# Designing a minibinder against a bacterial solute-binding protein

The starting design is a helical minibinder of 85 residues that meets its target, a bacterial solute-binding protein family 5 domain-containing protein, mainly through helices 2 and 3 and their neighboring loops. All structures and binding effects here are model predictions, so experiments might show something different.

Target sequence: MKQDKSINLMEMPGLNVGYLSYNVQKKPLDDVKVRQALTYAVNKDAIIKAVYQGAGVSAKNLIPPTMWGYNDDVQDYTYDPEKAKALLKEAGLEKGFSIDLWAMPVQRPYNPNARRMAEMIQADWAKVGVQAKIVTYEWGEYLKRAKDGEHQTVMMGWTVGDNGDPDNFFATLFSCAASEQGSNYSKWCYKPFEDLIQPARATDDHNKRVELYKQAQVVMHDQAPALIIAHSTVFEPVRKEVKGYVVDPLGKHHFENVSIE

Starting design: MRRFTEEELEEMAELLEKLARLLVGMGDYNDAQFVRRFLRFLKRYGAASPAQIEELRQIAESWKDEPKNAEMRRVTRRLLEIINR

In silico complex, binder last:
Amino acid sequence: MKQDKSINLMEMPGLNVGYLSYNVQKKPLDDVKVRQALTYAVNKDAIIKAVYQGAGVSAKNLIPPTMWGYNDDVQDYTYDPEKAKALLKEAGLEKGFSIDLWAMPVQRPYNPNARRMAEMIQADWAKVGVQAKIVTYEWGEYLKRAKDGEHQTVMMGWTVGDNGDPDNFFATLFSCAASEQGSNYSKWCYKPFEDLIQPARATDDHNKRVELYKQAQVVMHDQAPALIIAHSTVFEPVRKEVKGYVVDPLGKHHFENVSIE
Amino acid sequence: MRRFTEEELEEMAELLEKLARLLVGMGDYNDAQFVRRFLRFLKRYGAASPAQIEELRQIAESWKDEPKNAEMRRVTRRLLEIINR
């Protein structure tokens, strides 16, 4: 390998997300308090450390912080098992319940070890009275069964290309249409969310799109249709110009137009 | 950046076109999207970054033992042979 002093590697969140969808069509996951409790119960920092081993960051929003439209004002769920227990009690589930936890059988760009992650979530949920059974299938069958809505909770994720538009995450993964015939494995069709993302798709006004997507992130945070877990990080080759400050993460996604001098 | 020979590029292009179609047929739209963009990048530059190679590897590993599609197994295993050189 030739040394090129004009090139540095920058570690940054990639245009991806790993998450656990809650199938809102399945009791007790139709109850927002239950979804919030399951989310408070999970120690995401421990998952990042053990599963991603330095190649990921904890995620609070569906889109990564390197994407336009990211809402930095959203306050993530903290790891708070006592809050989780309180919410379960309010939902009438103080004695706990059993649930399936589907884990991918293969490594994905957004999730380096789904089995290990599932075991950590299972252990965390057990501390708040939720008994998870880890379920897997070979990858093609996993996708087919998840599309058919057979799961209660299912680990999934998404990557986008170099054209980081929030629509590729929000509409693809959580629209009403996608719940019927697409990649919305939460099976969540929530009109207040739909009424934000559809106008955002319909306008060329960038500032309006940013406003709508920021509001959509608040709605999604509050409704918790999924546990948002992580963005895998990437290393980007960046040019060191005479001043050494040029970074182009938007034009250098997974399919960067690489210009090396 | 990993550069590929002309022979590798020609074979990879054929395999990646097949892989994208197979992925759509299996409902793996996200991976199909990546494979199509990877192919366009590869045709333009004859090279790929370590991150792009790793993502392709992960996709191919996900499907290399698919029990219900022999062509999927053949295509992904051959791609792994090339990129793991």

Helix 2 runs past the target's R108, W158, T159 and F255. Helix 3 lies against the target's loop from V106 to P109 and reaches its helix at W139. Each design below modifies the running best, which at first is the starting design.

## 1. Positions 33 and 66

The changes are Q to L at position 33 and E to M at position 66. Binder Q33, in helix 2, grazes target T159, V160 and N168, while binder E66, in a loop, grazes target G140. The predicted effect on affinity is strongly detrimental.

Both new side chains make only faint contact, and binder K68 loses its salt bridge to target E141. That loss may contribute, though the pair does not show which change causes it.

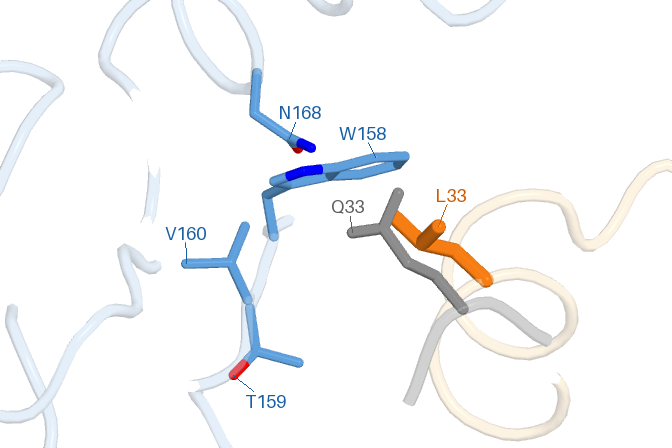
Q to L at position 33, with the old side chain in gray, the new in orange, and target W158, T159, V160 and N168 in blue. Here and below, any dashes link polar atoms that lie close in one sampled model; the text follows the consensus of the predictions, so the two can differ.

## 2. Positions 34 and 67

This design combines F to W at position 34 with P to K at position 67. Binder F34, in helix 2, rests on target F255, and loop residue P67 rests on target E138. The computed verdict is unfavorable.

The new K67 forms a salt bridge with target E138, but W34 leaves target F255 and only skims T159 to G161. Lost packing may outweigh the added charge pair.

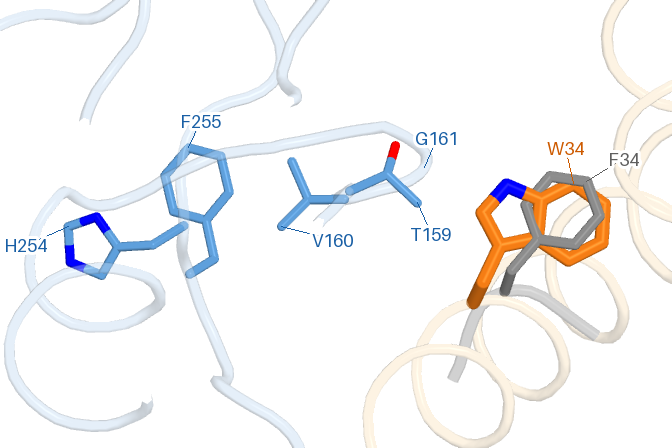
F to W at position 34, with target T159, V160, G161, H254 and F255.

## 3. Position 33

Q to L at position 33 now comes alone, replacing the glutamine that brushes target T159, V160 and N168. Compared with the running best, it produces looser predicted binding.

The leucine finds no steady partner, the binder shifts, and its F38 comes off target F255. This polar patch probably suits an amide better than a hydrocarbon.

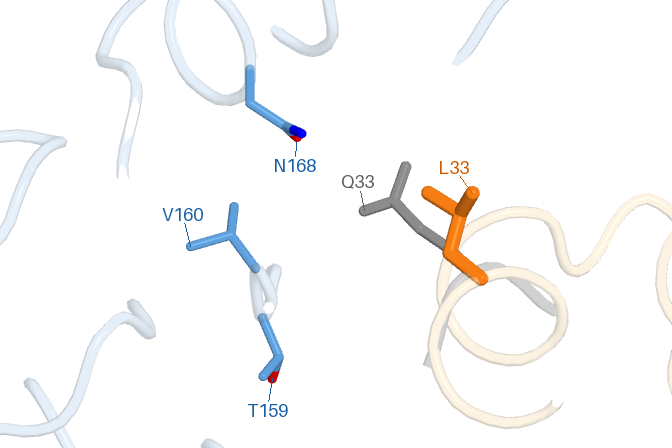
Q to L at position 33, with target T159, V160 and N168.

## 4. Position 66

E to S at position 66 shortens the loop residue that grazes target G140. After this change, the binder is expected to bind about as before.

The serine just reaches target E138. Binder F34, F38 and F41 lose some packing around target F255 and V258, which suggests that those contacts contribute little.

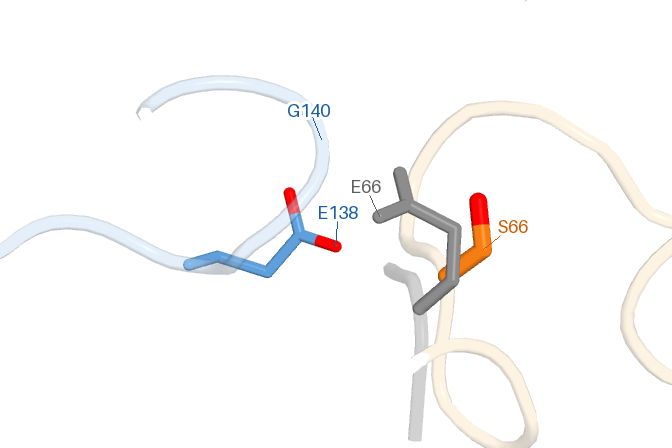
E to S at position 66, with target E138 and G140.

## 5. Position 67

P to E at position 67 replaces the loop proline lying against target E138. No real effect on affinity is expected.

The glutamate has no lasting contact, the pose moves, and packing on target F255 and V258 again thins. The proline seems dispensable.

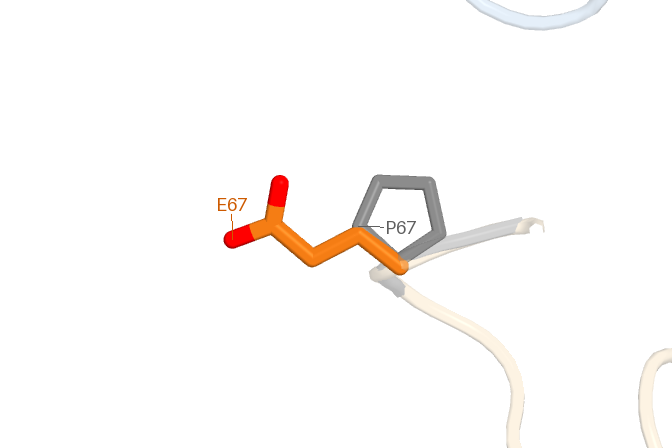
P to E at position 67, with the old binder overlaid on the new pose and no target residue near enough to draw.

## 6. Position 55

E to R at position 55 reverses the charge of a helix 3 residue that leans on target P109. The modelled verdict is beneficial, and this becomes the running best.

The arginine still meets target P109, despite the like charge of target R108 nearby. Binder Q58 gains a hydrogen bond to the backbone of target Q107 and packing against R108, while binder R37, F38 and F41 leave target F255. The benefit may come from better seating of helix 3.

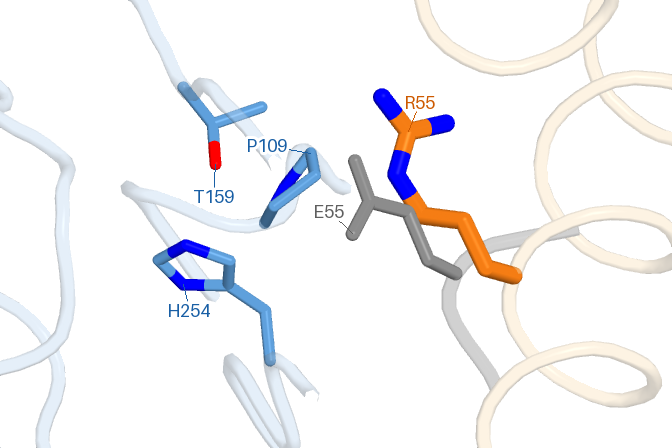
E to R at position 55, with target P109, T159 and H254.

## 7. Positions 58 and 66

The changes are Q to E at position 58 and E to Q at position 66. Binder Q58, in helix 3, bonds to the backbone of target Q107 and lies on R108, while binder E66 skims target G140. Relative to the running best, the pair gives weaker predicted binding.

Position 58 loses its hold, Q66 only brushes target E138, and binder S62 leaves target V106. Glutamate cannot donate a hydrogen bond as glutamine does, which is a plausible cause, though neither change is isolated.

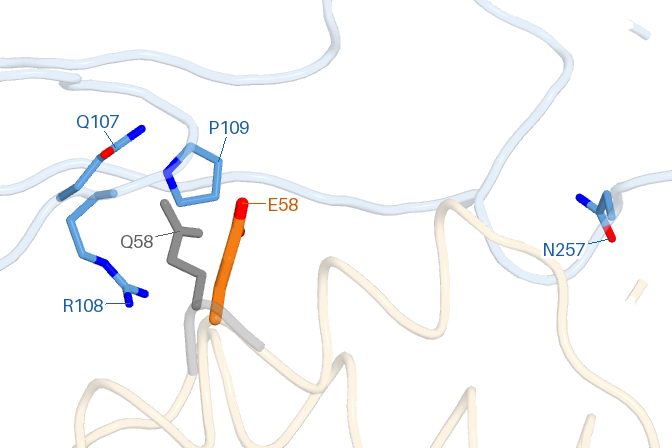
Q to E at position 58, with target Q107, R108, P109 and N257.

## 8. Positions 33 and 63

Q to R at position 33 comes with W to Y at position 63. Binder Q33 lightly touches target W158 to V160 and N168, and binder W63, in helix 3, sits against target W139, G140 and L143. After these changes, the binder is predicted to bind far more loosely.

No reliable pose emerges. A smaller ring at 63, a bulky charge at 33, or both could be responsible.

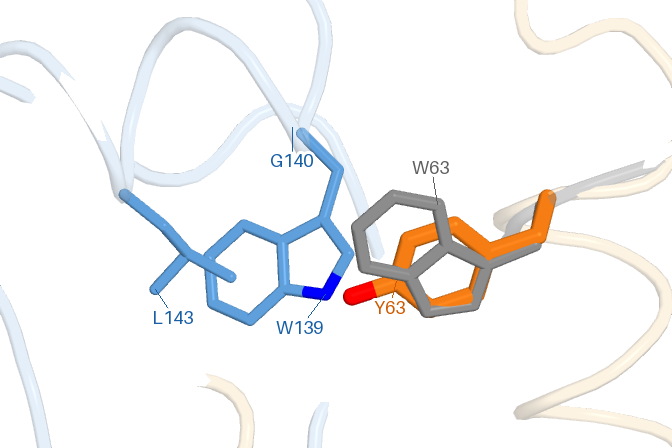
W to Y at position 63, overlaid on the earlier pose, with target W139, G140 and L143.

## 9. Position 37

R to M at position 37 replaces a helix 2 arginine that lies against target D162 and forms a salt bridge with it. Essentially no effect on affinity is expected, so the change is not kept.

The methionine still contacts target D162, suggesting that packing can serve here without the charge.

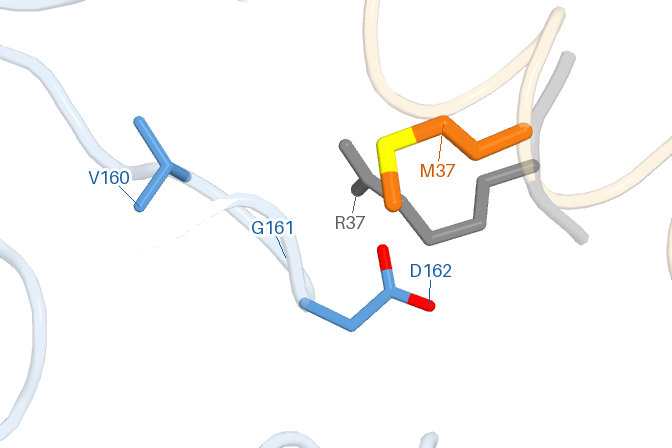
R to M at position 37, with target V160, G161 and D162.

## 10. Position 68

K to N at position 68 replaces the loop lysine that pairs with target E141. The computed verdict is strongly detrimental.

The binder cannot be placed with confidence. Asparagine is short and neutral, so the missing salt bridge is the likely cause.

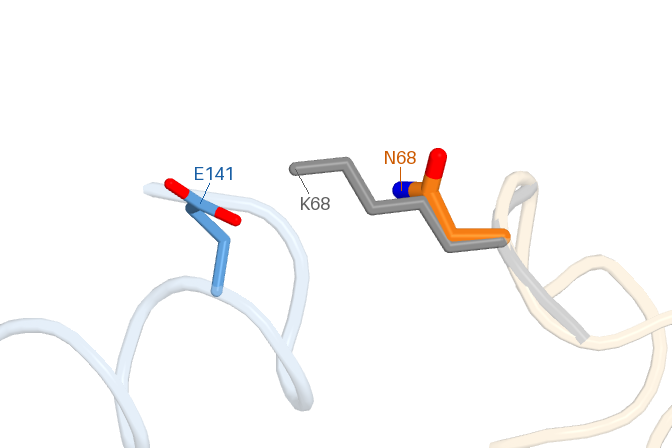
K to N at position 68, overlaid on the earlier pose, with target E141.

## 11. Position 30

N to Y at position 30 alters a helix 2 residue that nestles against target W158 and T159 and bonds to the latter's backbone. Compared with the running best, it produces much looser predicted binding.

The pose becomes uncertain. Tyrosine is probably too large to fit this spot and reproduce the hydrogen bond.

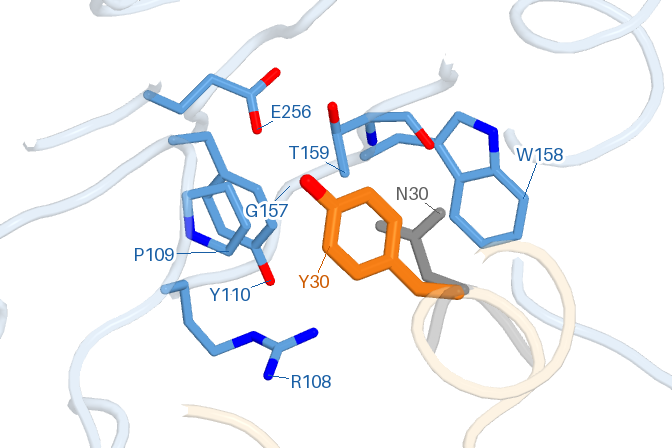
N to Y at position 30, overlaid on the earlier pose, with target residues including R108, W158 and T159.

## 12. Position 66

E to A at position 66 trims the loop glutamate that grazes target G140. Afterwards, the binder is expected to bind about as well as before.

The alanine faintly touches target E138. As with serine, a small residue seems tolerated at this edge of the interface.

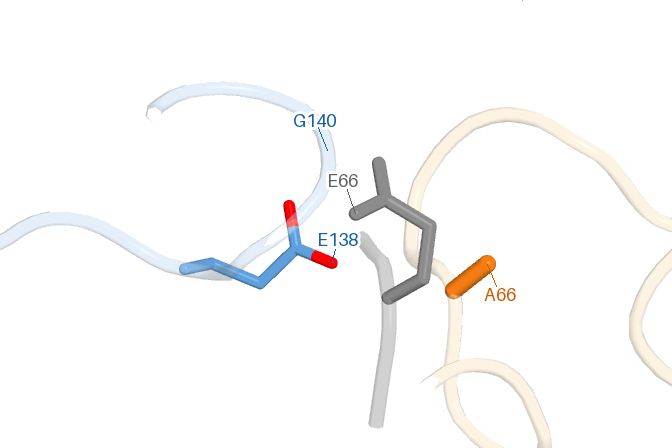
E to A at position 66, with target E138 and G140.

## 13. Positions 29 and 55

The changes are Y to M at position 29 and R to S at position 55. Binder Y29, in helix 2, hydrogen-bonds to target K147, and binder R55 rests on target P109 near R108. The predicted effect on affinity is strongly detrimental.

The methionine only brushes target S183, while the serine stays on P109. The pose shifts: binder N30 trades its bond to the target's T159 backbone for bonds to G157 and S183, and binder Q58 lets go of target Q107 and R108. Either change could drive this rearrangement.

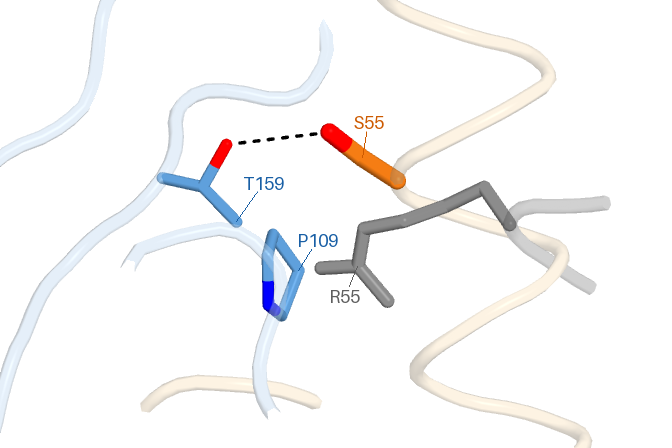
R to S at position 55, with target P109 and T159.

## 14. Position 28

D to E at position 28 lengthens a loop residue that hydrogen-bonds to target W139 and touches L143. The modelled verdict is highly unfavorable.

No dependable pose is found. Since the charge is unchanged, the fit probably relies on aspartate's shorter reach.

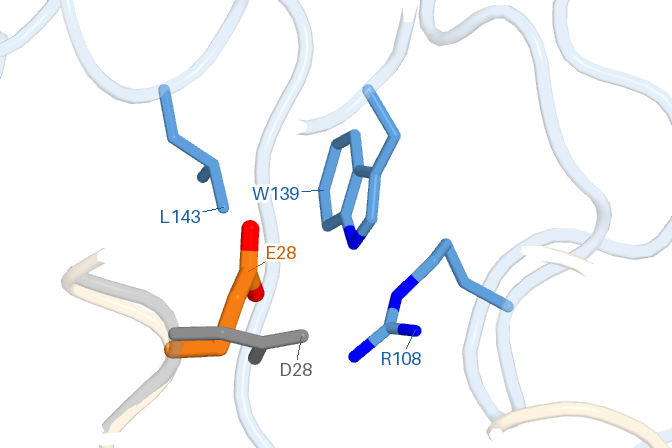
D to E at position 28, overlaid on the earlier pose, with target R108, W139 and L143.

## 15. Positions 37 and 68

R to Q at position 37 joins K to N at position 68. The old residues form salt bridges with target D162 and E141, respectively. Against the running best, the pair gives far weaker predicted binding.

The binder's placement is again unresolved. Design 10 suggests that losing the lysine is enough to explain this.

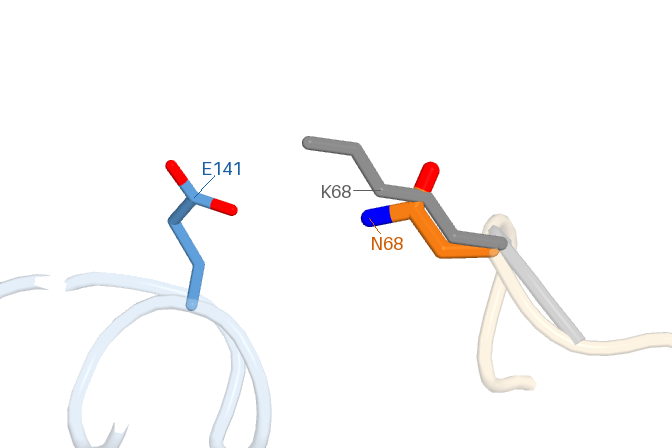
K to N at position 68, overlaid on the earlier pose, beside target E141.

## 16. Positions 13 and 58

The changes are A to I at position 13 and Q to M at position 58. Binder A13, in helix 1, has no stable target contact, while Q58 bonds to the backbone of target Q107 and lies on R108. After these changes, the binder is predicted to bind more tightly, and both carry forward.

The methionine spreads across target Q107, R108 and P109, and binder R37 gains contact with target G161. Broader packing may more than repay the lost hydrogen bond. Binder I13 stays off the target, but could help indirectly.

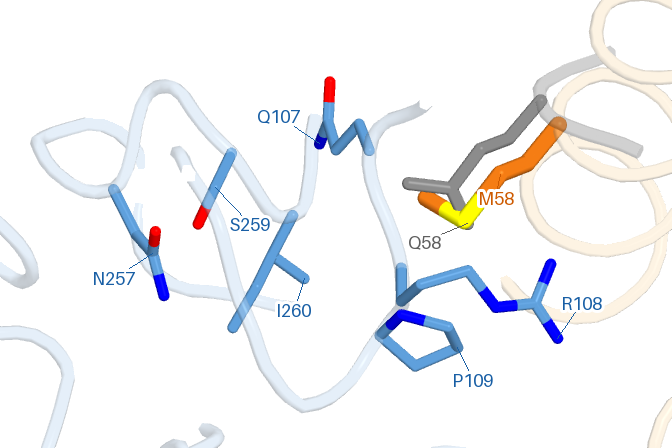
Q to M at position 58, with target residues including Q107, R108 and P109.

## 17. Position 37

R to M at position 37 is made on the new running best, where the arginine rests on target G161 and D162. The predicted effect on affinity is beneficial, and the change is kept.

The methionine holds the same contacts as the pose shifts. Binder Y29 and Q33 settle onto target W158, and Q33 bonds to the backbone of target T159. Unlike in design 9, the arginine has no salt bridge to give up, which may explain the different result.

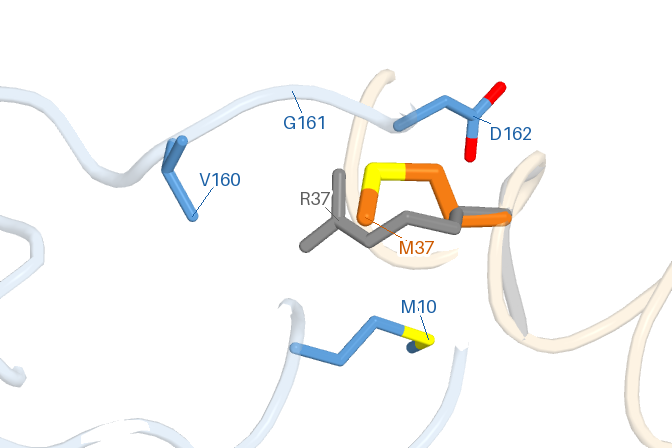
R to M at position 37, with the old binder overlaid on the new pose, near target M10, V160, G161 and D162.

## The final design and what the target favors

Design 17 is the overall best, with predicted binding far better than that of the start. It carries A to I at position 13, R to M at position 37, E to R at position 55 and Q to M at position 58.

Final design: MRRFTEEELEEMIELLEKLARLLVGMGDYNDAQFVRMFLRFLKRYGAASPAQIERLRMIAESWKDEPKNAEMRRVTRRLLEIINR

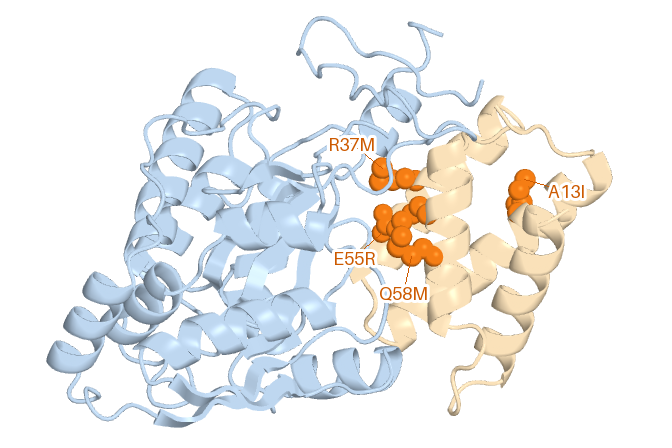
The final complex, with the target in pale blue, the binder in pale orange and side chains that differ from the start as orange spheres.

The predictions favor precise polar anchors on the binder: a short acid at 28 for target W139, a small amide at 30 for target T159, and a positive charge at 68 for target E141. They also favor glutamine at 33 beside target W158 and T159, arginine at 55 on target P109 and, in the final setting, methionine at 37 on target G161 and D162.

Support for binder M58 along target Q107 to P109, W63 on target W139 and L143, and Y29 at target K147 comes only from paired changes. Binder D31 pairs with target R108 in both the starting and final designs, but is untested.

Small residues at 66 and glutamate at 67 appear tolerated, and packing on target F255 seems optional. The predictions argue against enlarging the binder's residues at 28 or 30, putting leucine at 33, or removing the charge at 68.